Designing a minibinder against 4-hydroxybenzoyl-CoA thioesterase from Mycobacteriaceae

Target sequence: MGTERFGMPLRVRYVECDMQGRVFNGHYLTWVDMAMNEALRDVFGDFQTLTSSGIDFVVAAAELQFRRPAHFDEDLVIGVGFDPLGRTSLRSTYEIRRGPDVIAEAAMIHVCVDATTFDKQPWPDWFRAAAAMSSIWSTTPAARFGAR

Starting binder: GLEELQAEKRRLEKRVLELAAERTELKAKVDATGSQEYVRRYEAAEAEFKEVLQKIMKTLAAIRKEKARLAQ

The predicted pose of the binder on its target:
């Protein structure tokens, strides 16, 4: 029912590249953040609506693995998946692809905070209900990158 | 007022949980039978769930705004 995965299409732009036309690695984190926001928009509507409800998200950790370079004008898709919610945390995973090729992989951990005080808080029940019904959320945590 | 908004919040929170449970049950029936009637009911529950979810977030925003006004 619905989409098994969420994907954000993106075309690599000149400003994102070095003189050889290769993407500067810092931009992968920006793209991952954009894709996170688009995934949340898919579930909840625009992000401003979500934060005006009284919750916000703070990045606690990010991991990136670079597999292949990306170049100017390439068409990429950033796939997004969410692990089952923790009490106050959300682990999200990302796969950046150029067709069949994995360009980069990422994982991020966000924590739920009060939008005014920034005190850490549990995800509200309505947020959990929405997560439980969304195909972007899996029933099991994704494997960690580089785990041996 | 604030009391009315809080009552609306509680009503919507109850409703969204009811719809989530109903959608889960209907999904199982769709998977088991393939019935188009269960598909239609599943889709209706999903549509109402999304609608109620939006109302919850808007009600919460109104509560925060009213609390801020009263604190001035």

All structures and outcomes here are computed predictions, with nothing measured in an assay.

Candidate 1. Lys9Phe, in the binder's first helix, comes with Ile63Val, in its second. Neither original residue has a steady target contact. The pair is predicted to be helpful and becomes the current lead. Phe9 rests against target Trp126, while Val63 makes no lasting contact and binder Glu13 now sits near the like-charged target Asp125. The aromatic contact is the likeliest benefit, though neither mutation is tried alone.

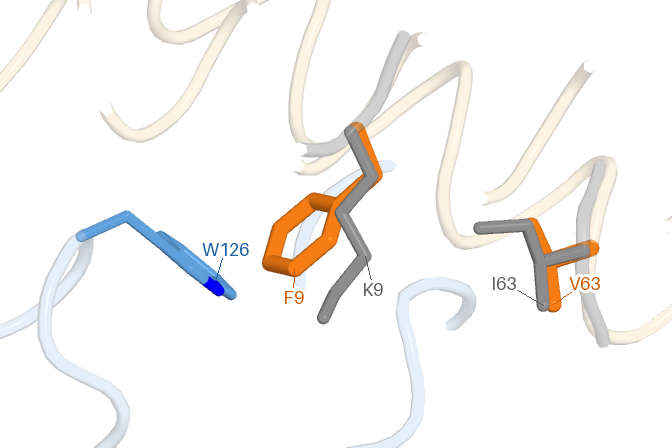
Lys9Phe and Ile63Val with target Trp126, showing old side chains in gray, new ones in orange and target residues in blue. These views use one predicted model apiece and draw its polar contacts as dashes; a bond that most other predictions lack is treated as absent in the text.

Candidate 2. Phe9Leu and Glu13Pro replace the ring on target Trp126 and the acid near target Asp125. Together they are predicted to be very harmful, and no reliable bound arrangement emerges. Proline removes a possible charge repulsion but probably disrupts the first helix, and leucine may cover the tryptophan less well.

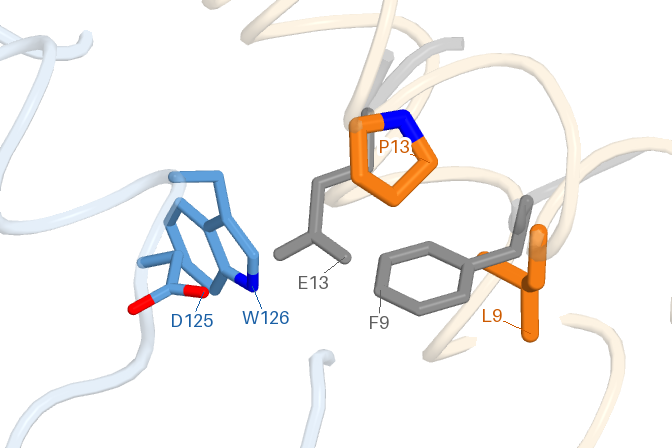
Glu13Pro and Phe9Leu, superimposed on the earlier design's pose, with target Asp125 and Trp126.

Candidate 3. Arg64Leu changes a second-helix residue that hydrogen-bonds to the target's Ser52 backbone and Thr116 and lies against its Ser53 and Gly54. The predicted harm is large. Leu64 only grazes Ser52, Ser53 and Gly54, and binder Ala20 and Arg23 lose contacts with target Met133. This polar edge seems to need arginine's reach and hydrogen-bond donors.

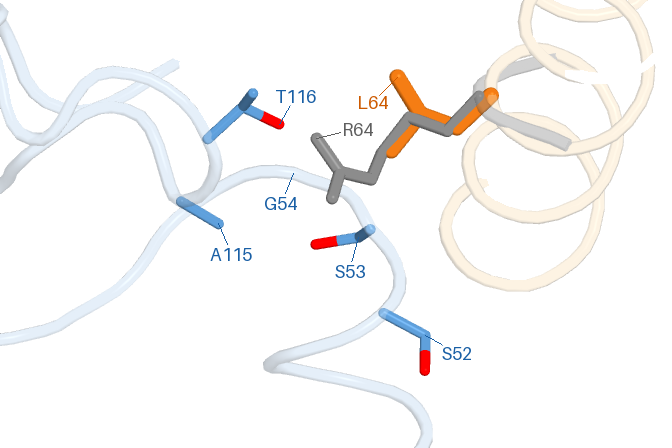
Arg64Leu with target Ser52, Ser53, Gly54 and Thr116.

Candidate 4. Met57Leu and Leu60Tyr alter the middle of the interface. Met57 touches target Phe44, Thr49, Leu50, Ser53 and Trp126, and Leu60 shares the last two. This combination is predicted to be severely harmful, leaving the binder's placement uncertain. Branched leucine may not fit where flexible methionine does, or tyrosine may be too bulky.

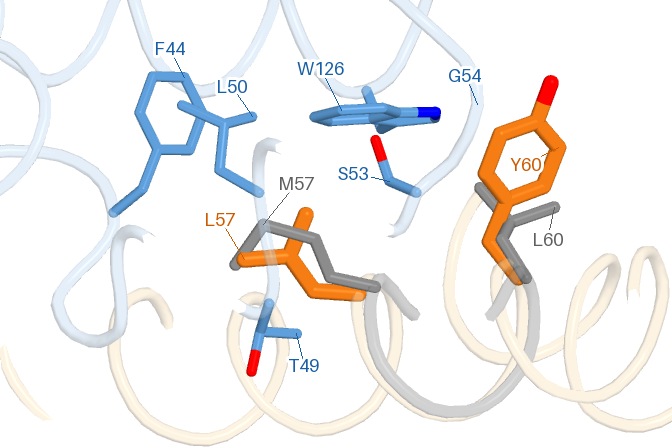
Met57Leu and Leu60Tyr with target Phe44, Thr49, Leu50, Ser53 and Trp126.

Candidate 5. Phe9Gln replaces the ring on target Trp126, while Arg64Leu again replaces the hydrogen-bond donor to target Ser52 and Thr116. The result is predicted to be harmful. Gln9 finds no steady partner, Leu64 hardly reaches the target, and binder Glu13 is no longer near target Asp125. The setback is smaller than with Arg64Leu alone, which the contacts do not clearly explain.

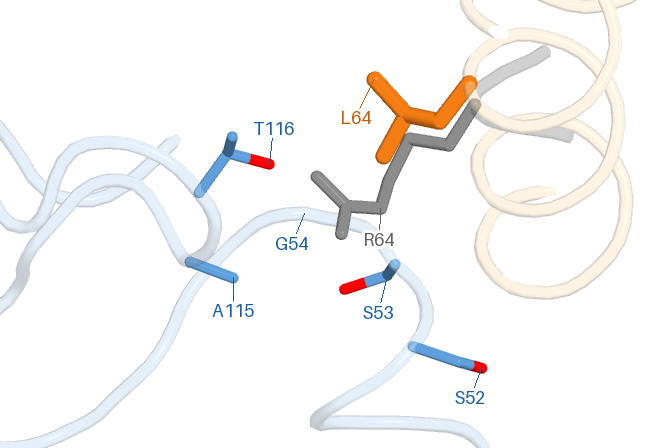
Arg64Leu with target Ser52, Ser53, Gly54 and Thr116.

Candidate 6. Phe9Val and Met57Ser shrink two side chains that meet target Trp126, with Met57 also reaching target Phe44 and Leu50. The prediction is that this is very harmful, and it yields no trustworthy complex. Both mutations remove nonpolar surface, so too little may remain to cover the target's hydrophobic patch.

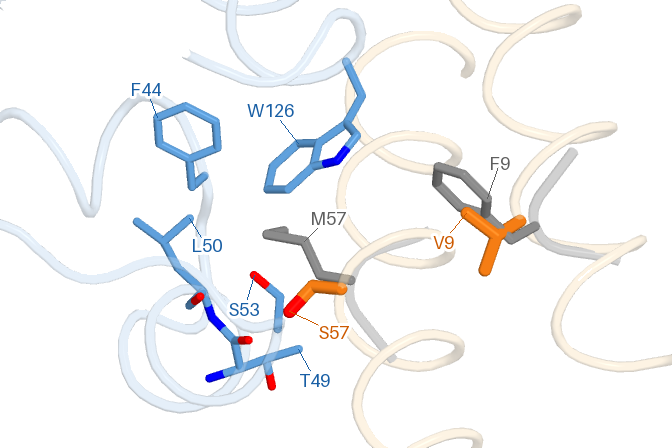
Met57Ser and Phe9Val, superimposed on the earlier design's pose, with target Phe44, Leu50 and Trp126.

Candidate 7. Leu53Val joins Met57Ile one helical turn away. Binder Leu53 contacts target Phe44, Trp126 and Ala130, and Met57 shares the two aromatics. These are predicted to be strongly harmful. Val53 loses Trp126 and only brushes the other two, while Ile57 keeps methionine's partners except target Ser53. Hydrophobicity alone seems insufficient: both replacements are shorter and beta-branched, which also suits a helix less well.

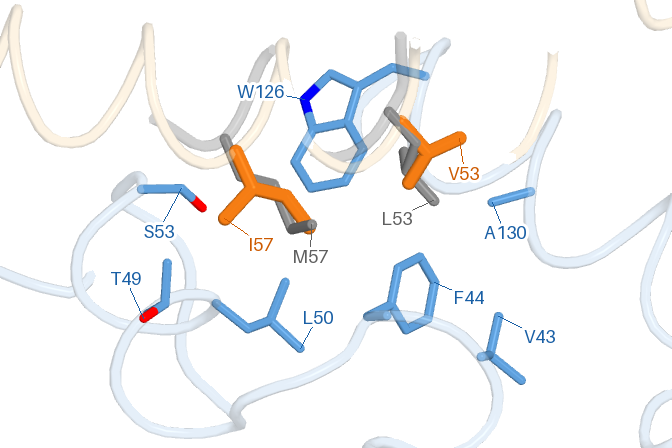
Met57Ile and Leu53Val with target Phe44, Leu50, Ser53, Trp126 and Ala130.

Candidate 8. Arg23Met changes a first-helix residue that lies against target Met133 and hydrogen-bonds to its backbone. It is predicted to be helpful, so the current lead now carries Phe9, Met23 and Val63. Met23 keeps the packing without the hydrogen bond. An uncharged, flexible chain plausibly suits the neighbouring methionine better, as it avoids partly burying a charge.

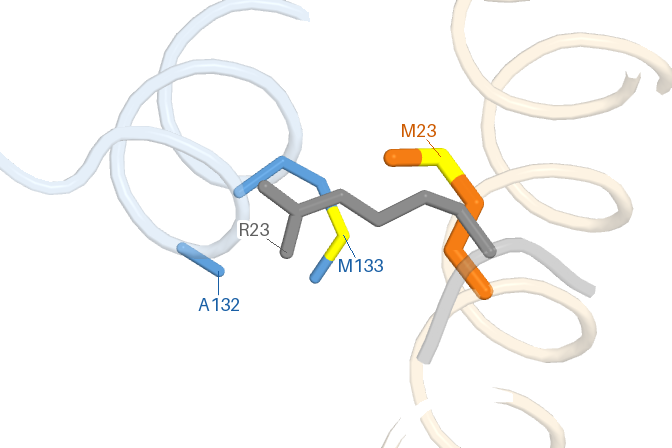
Arg23Met with target Ala132 and Met133.

Candidate 9. Val16Lys replaces a first-helix contact with target Trp126, and Arg64Ser replaces the link to target Ser52 and Thr116. Heavy harm is predicted, with no dependable binding position. Lysine brings a charge to a nonpolar contact, and serine is probably too short to reproduce arginine's bonds. Either could be responsible.

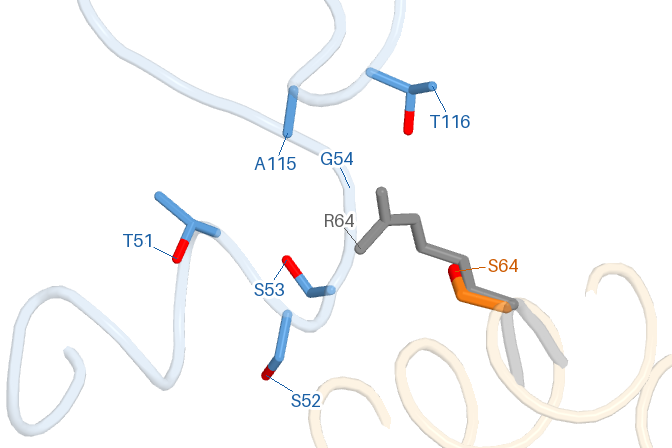
Arg64Ser, superimposed on the earlier design's pose, with target Ser52, Ser53, Gly54 and Thr116.

Candidate 10. Leu17Phe enlarges a first-helix residue touching target Asp125, and Arg64His revisits the site beside target Ser52 and Thr116. The two are predicted to be harmful. Phe17 adds target Ala129, but binder Val16 loses target Trp126. His64 bonds to the target's Ser53 backbone and still packs there and on Gly54, yet misses both original hydrogen bonds. Histidine may be only a partial substitute, though Phe17 could share the blame.

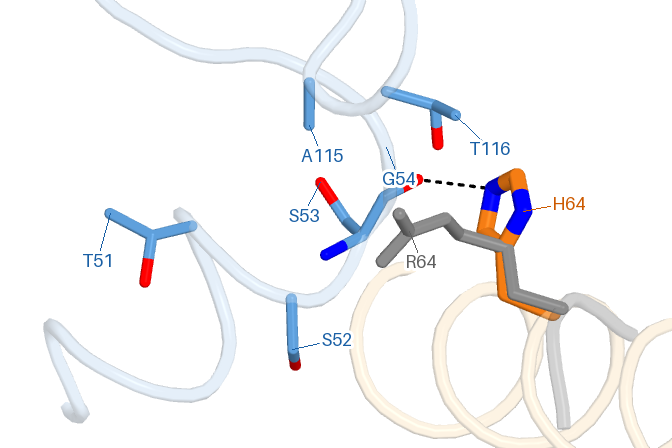
Arg64His with target Ser52, Ser53, Gly54 and Thr116.

Candidate 11. Phe49Val changes a second-helix ring spanning target Ala129, Ala130 and Met133. On its own, it is predicted to be very harmful. Val49 retains only Met133, and binder Leu53 loses target Phe44 and Trp126. The small alanines probably leave room that a broad ring fills, which may also help seat the next helical turn.

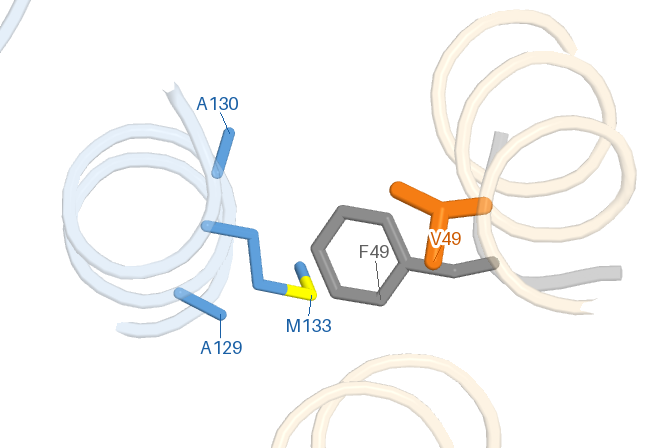
Phe49Val with target Ala129, Ala130 and Met133.

Candidate 12. Ala20Val enlarges a first-helix contact with target Met133, while Leu60Ile reshapes one with target Ser53 and Trp126. This candidate is predicted to be highly harmful. Ile60 keeps both partners, and Val20 adds target Ala129. However, binder Val16 shifts from target Trp126 to Ala129, binder Leu17 loses target Asp125, and Arg64 trades its bond to target Ser52 for a salt bridge with target Asp114. The new branches may nudge the whole binder out of position.

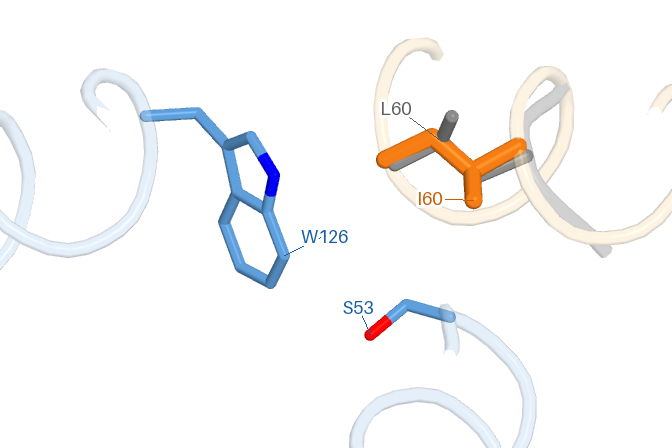
Leu60Ile with target Ser53 and Trp126.

Candidate 13. Leu60Val shortens that same contact with target Ser53 and Trp126. The mutation is predicted to be harmful. Val60 reaches only Ser53, and binder Arg64 again swaps target Ser52 for Asp114. Since isoleucine's presence coincides with the same swap, leucine's shape seems to matter as well as its length, and the salt bridge apparently does not compensate.

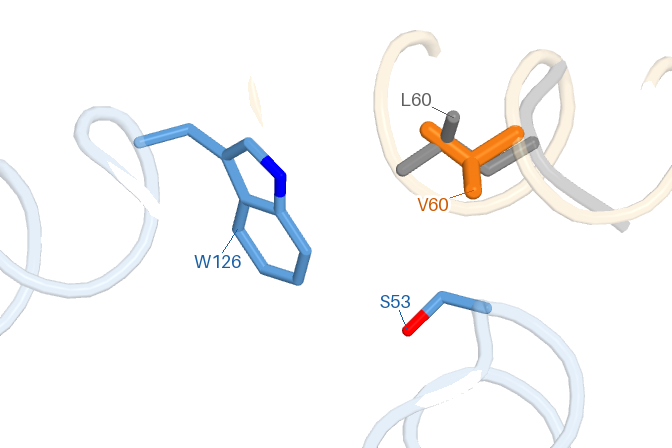
Leu60Val with target Ser53 and Trp126.

Candidate 14. Val16Ala trims a contact with target Trp126, and Lys27Trp changes a first-helix residue touching target Met1. In combination they are predicted to be very harmful. Ala16 has no steady contact, while Trp27 still meets only Met1. Lost coverage of Trp126 is a plausible cause, although the bulky new ring could contribute.

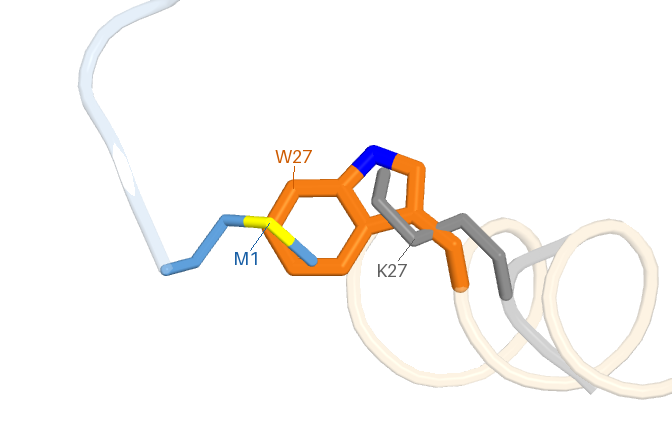
Lys27Trp with target Met1.

Candidate 15. Arg41Lys changes a second-helix residue with no steady target contact. It is predicted to be harmless, performing about the same, and is not carried forward. Lys41 also stays clear of the target, as fits a charge-preserving swap outside the interface.

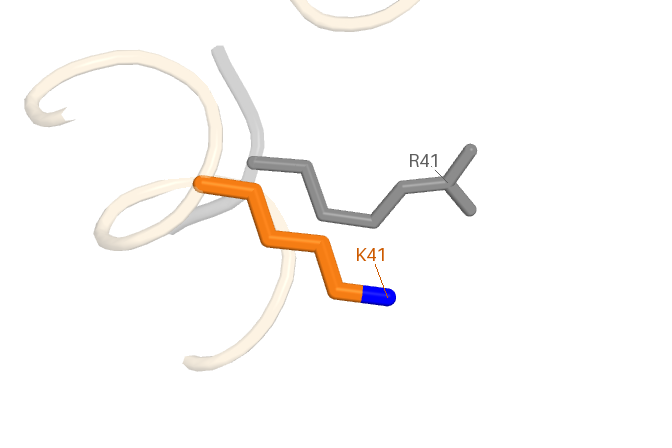
Arg41Lys, with no target residue close enough to draw.

Candidate 16. Phe49Leu returns to the ring over target Ala129, Ala130 and Met133. It is predicted to be harmful, though less so than valine. Leu49 holds only Met133, while binder Leu17 loses target Asp125 and binder Leu53 loses target Trp126. Leucine probably restores some bulk without matching the ring's breadth.

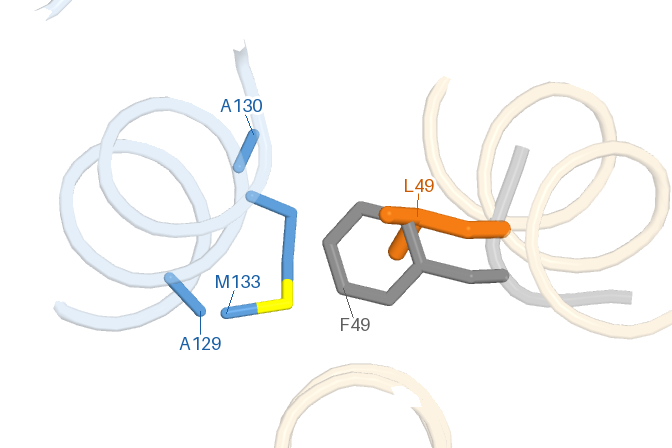
Phe49Leu with target Ala129, Ala130 and Met133.

The best design is candidate 8, combining Lys9Phe, Arg23Met and Ile63Val. It is predicted to be a large improvement on the start, with a confidently modelled interface.

Final binder: GLEELQAEFRRLEKRVLELAAEMTELKAKVDATGSQEYVRRYEAAEAEFKEVLQKIMKTLAAVRKEKARLAQ

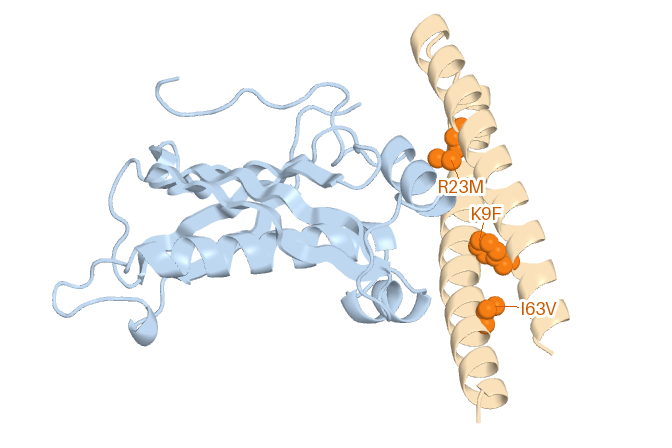
The final complex, with the target in pale blue, the binder in pale orange and side chains changed from the start as orange spheres.

The predictions favor close nonpolar coverage of target Trp126 and Phe44, supplied by binder Phe9, Val16, Leu53, Ile56, Met57 and Leu60. They favor a broad aromatic at binder position 49, methionine over arginine at 23 beside target Met133, and arginine at 64 to bond with target Ser52 and Thr116. Single mutations support the choices at 23, 49, 60 and 64, while the evidence at 9, 16, 53 and 57 comes only from pairs. They argue against shrinking the central side chains, swapping them for beta-branched ones, adding charge at binder position 16, or putting proline in the first helix.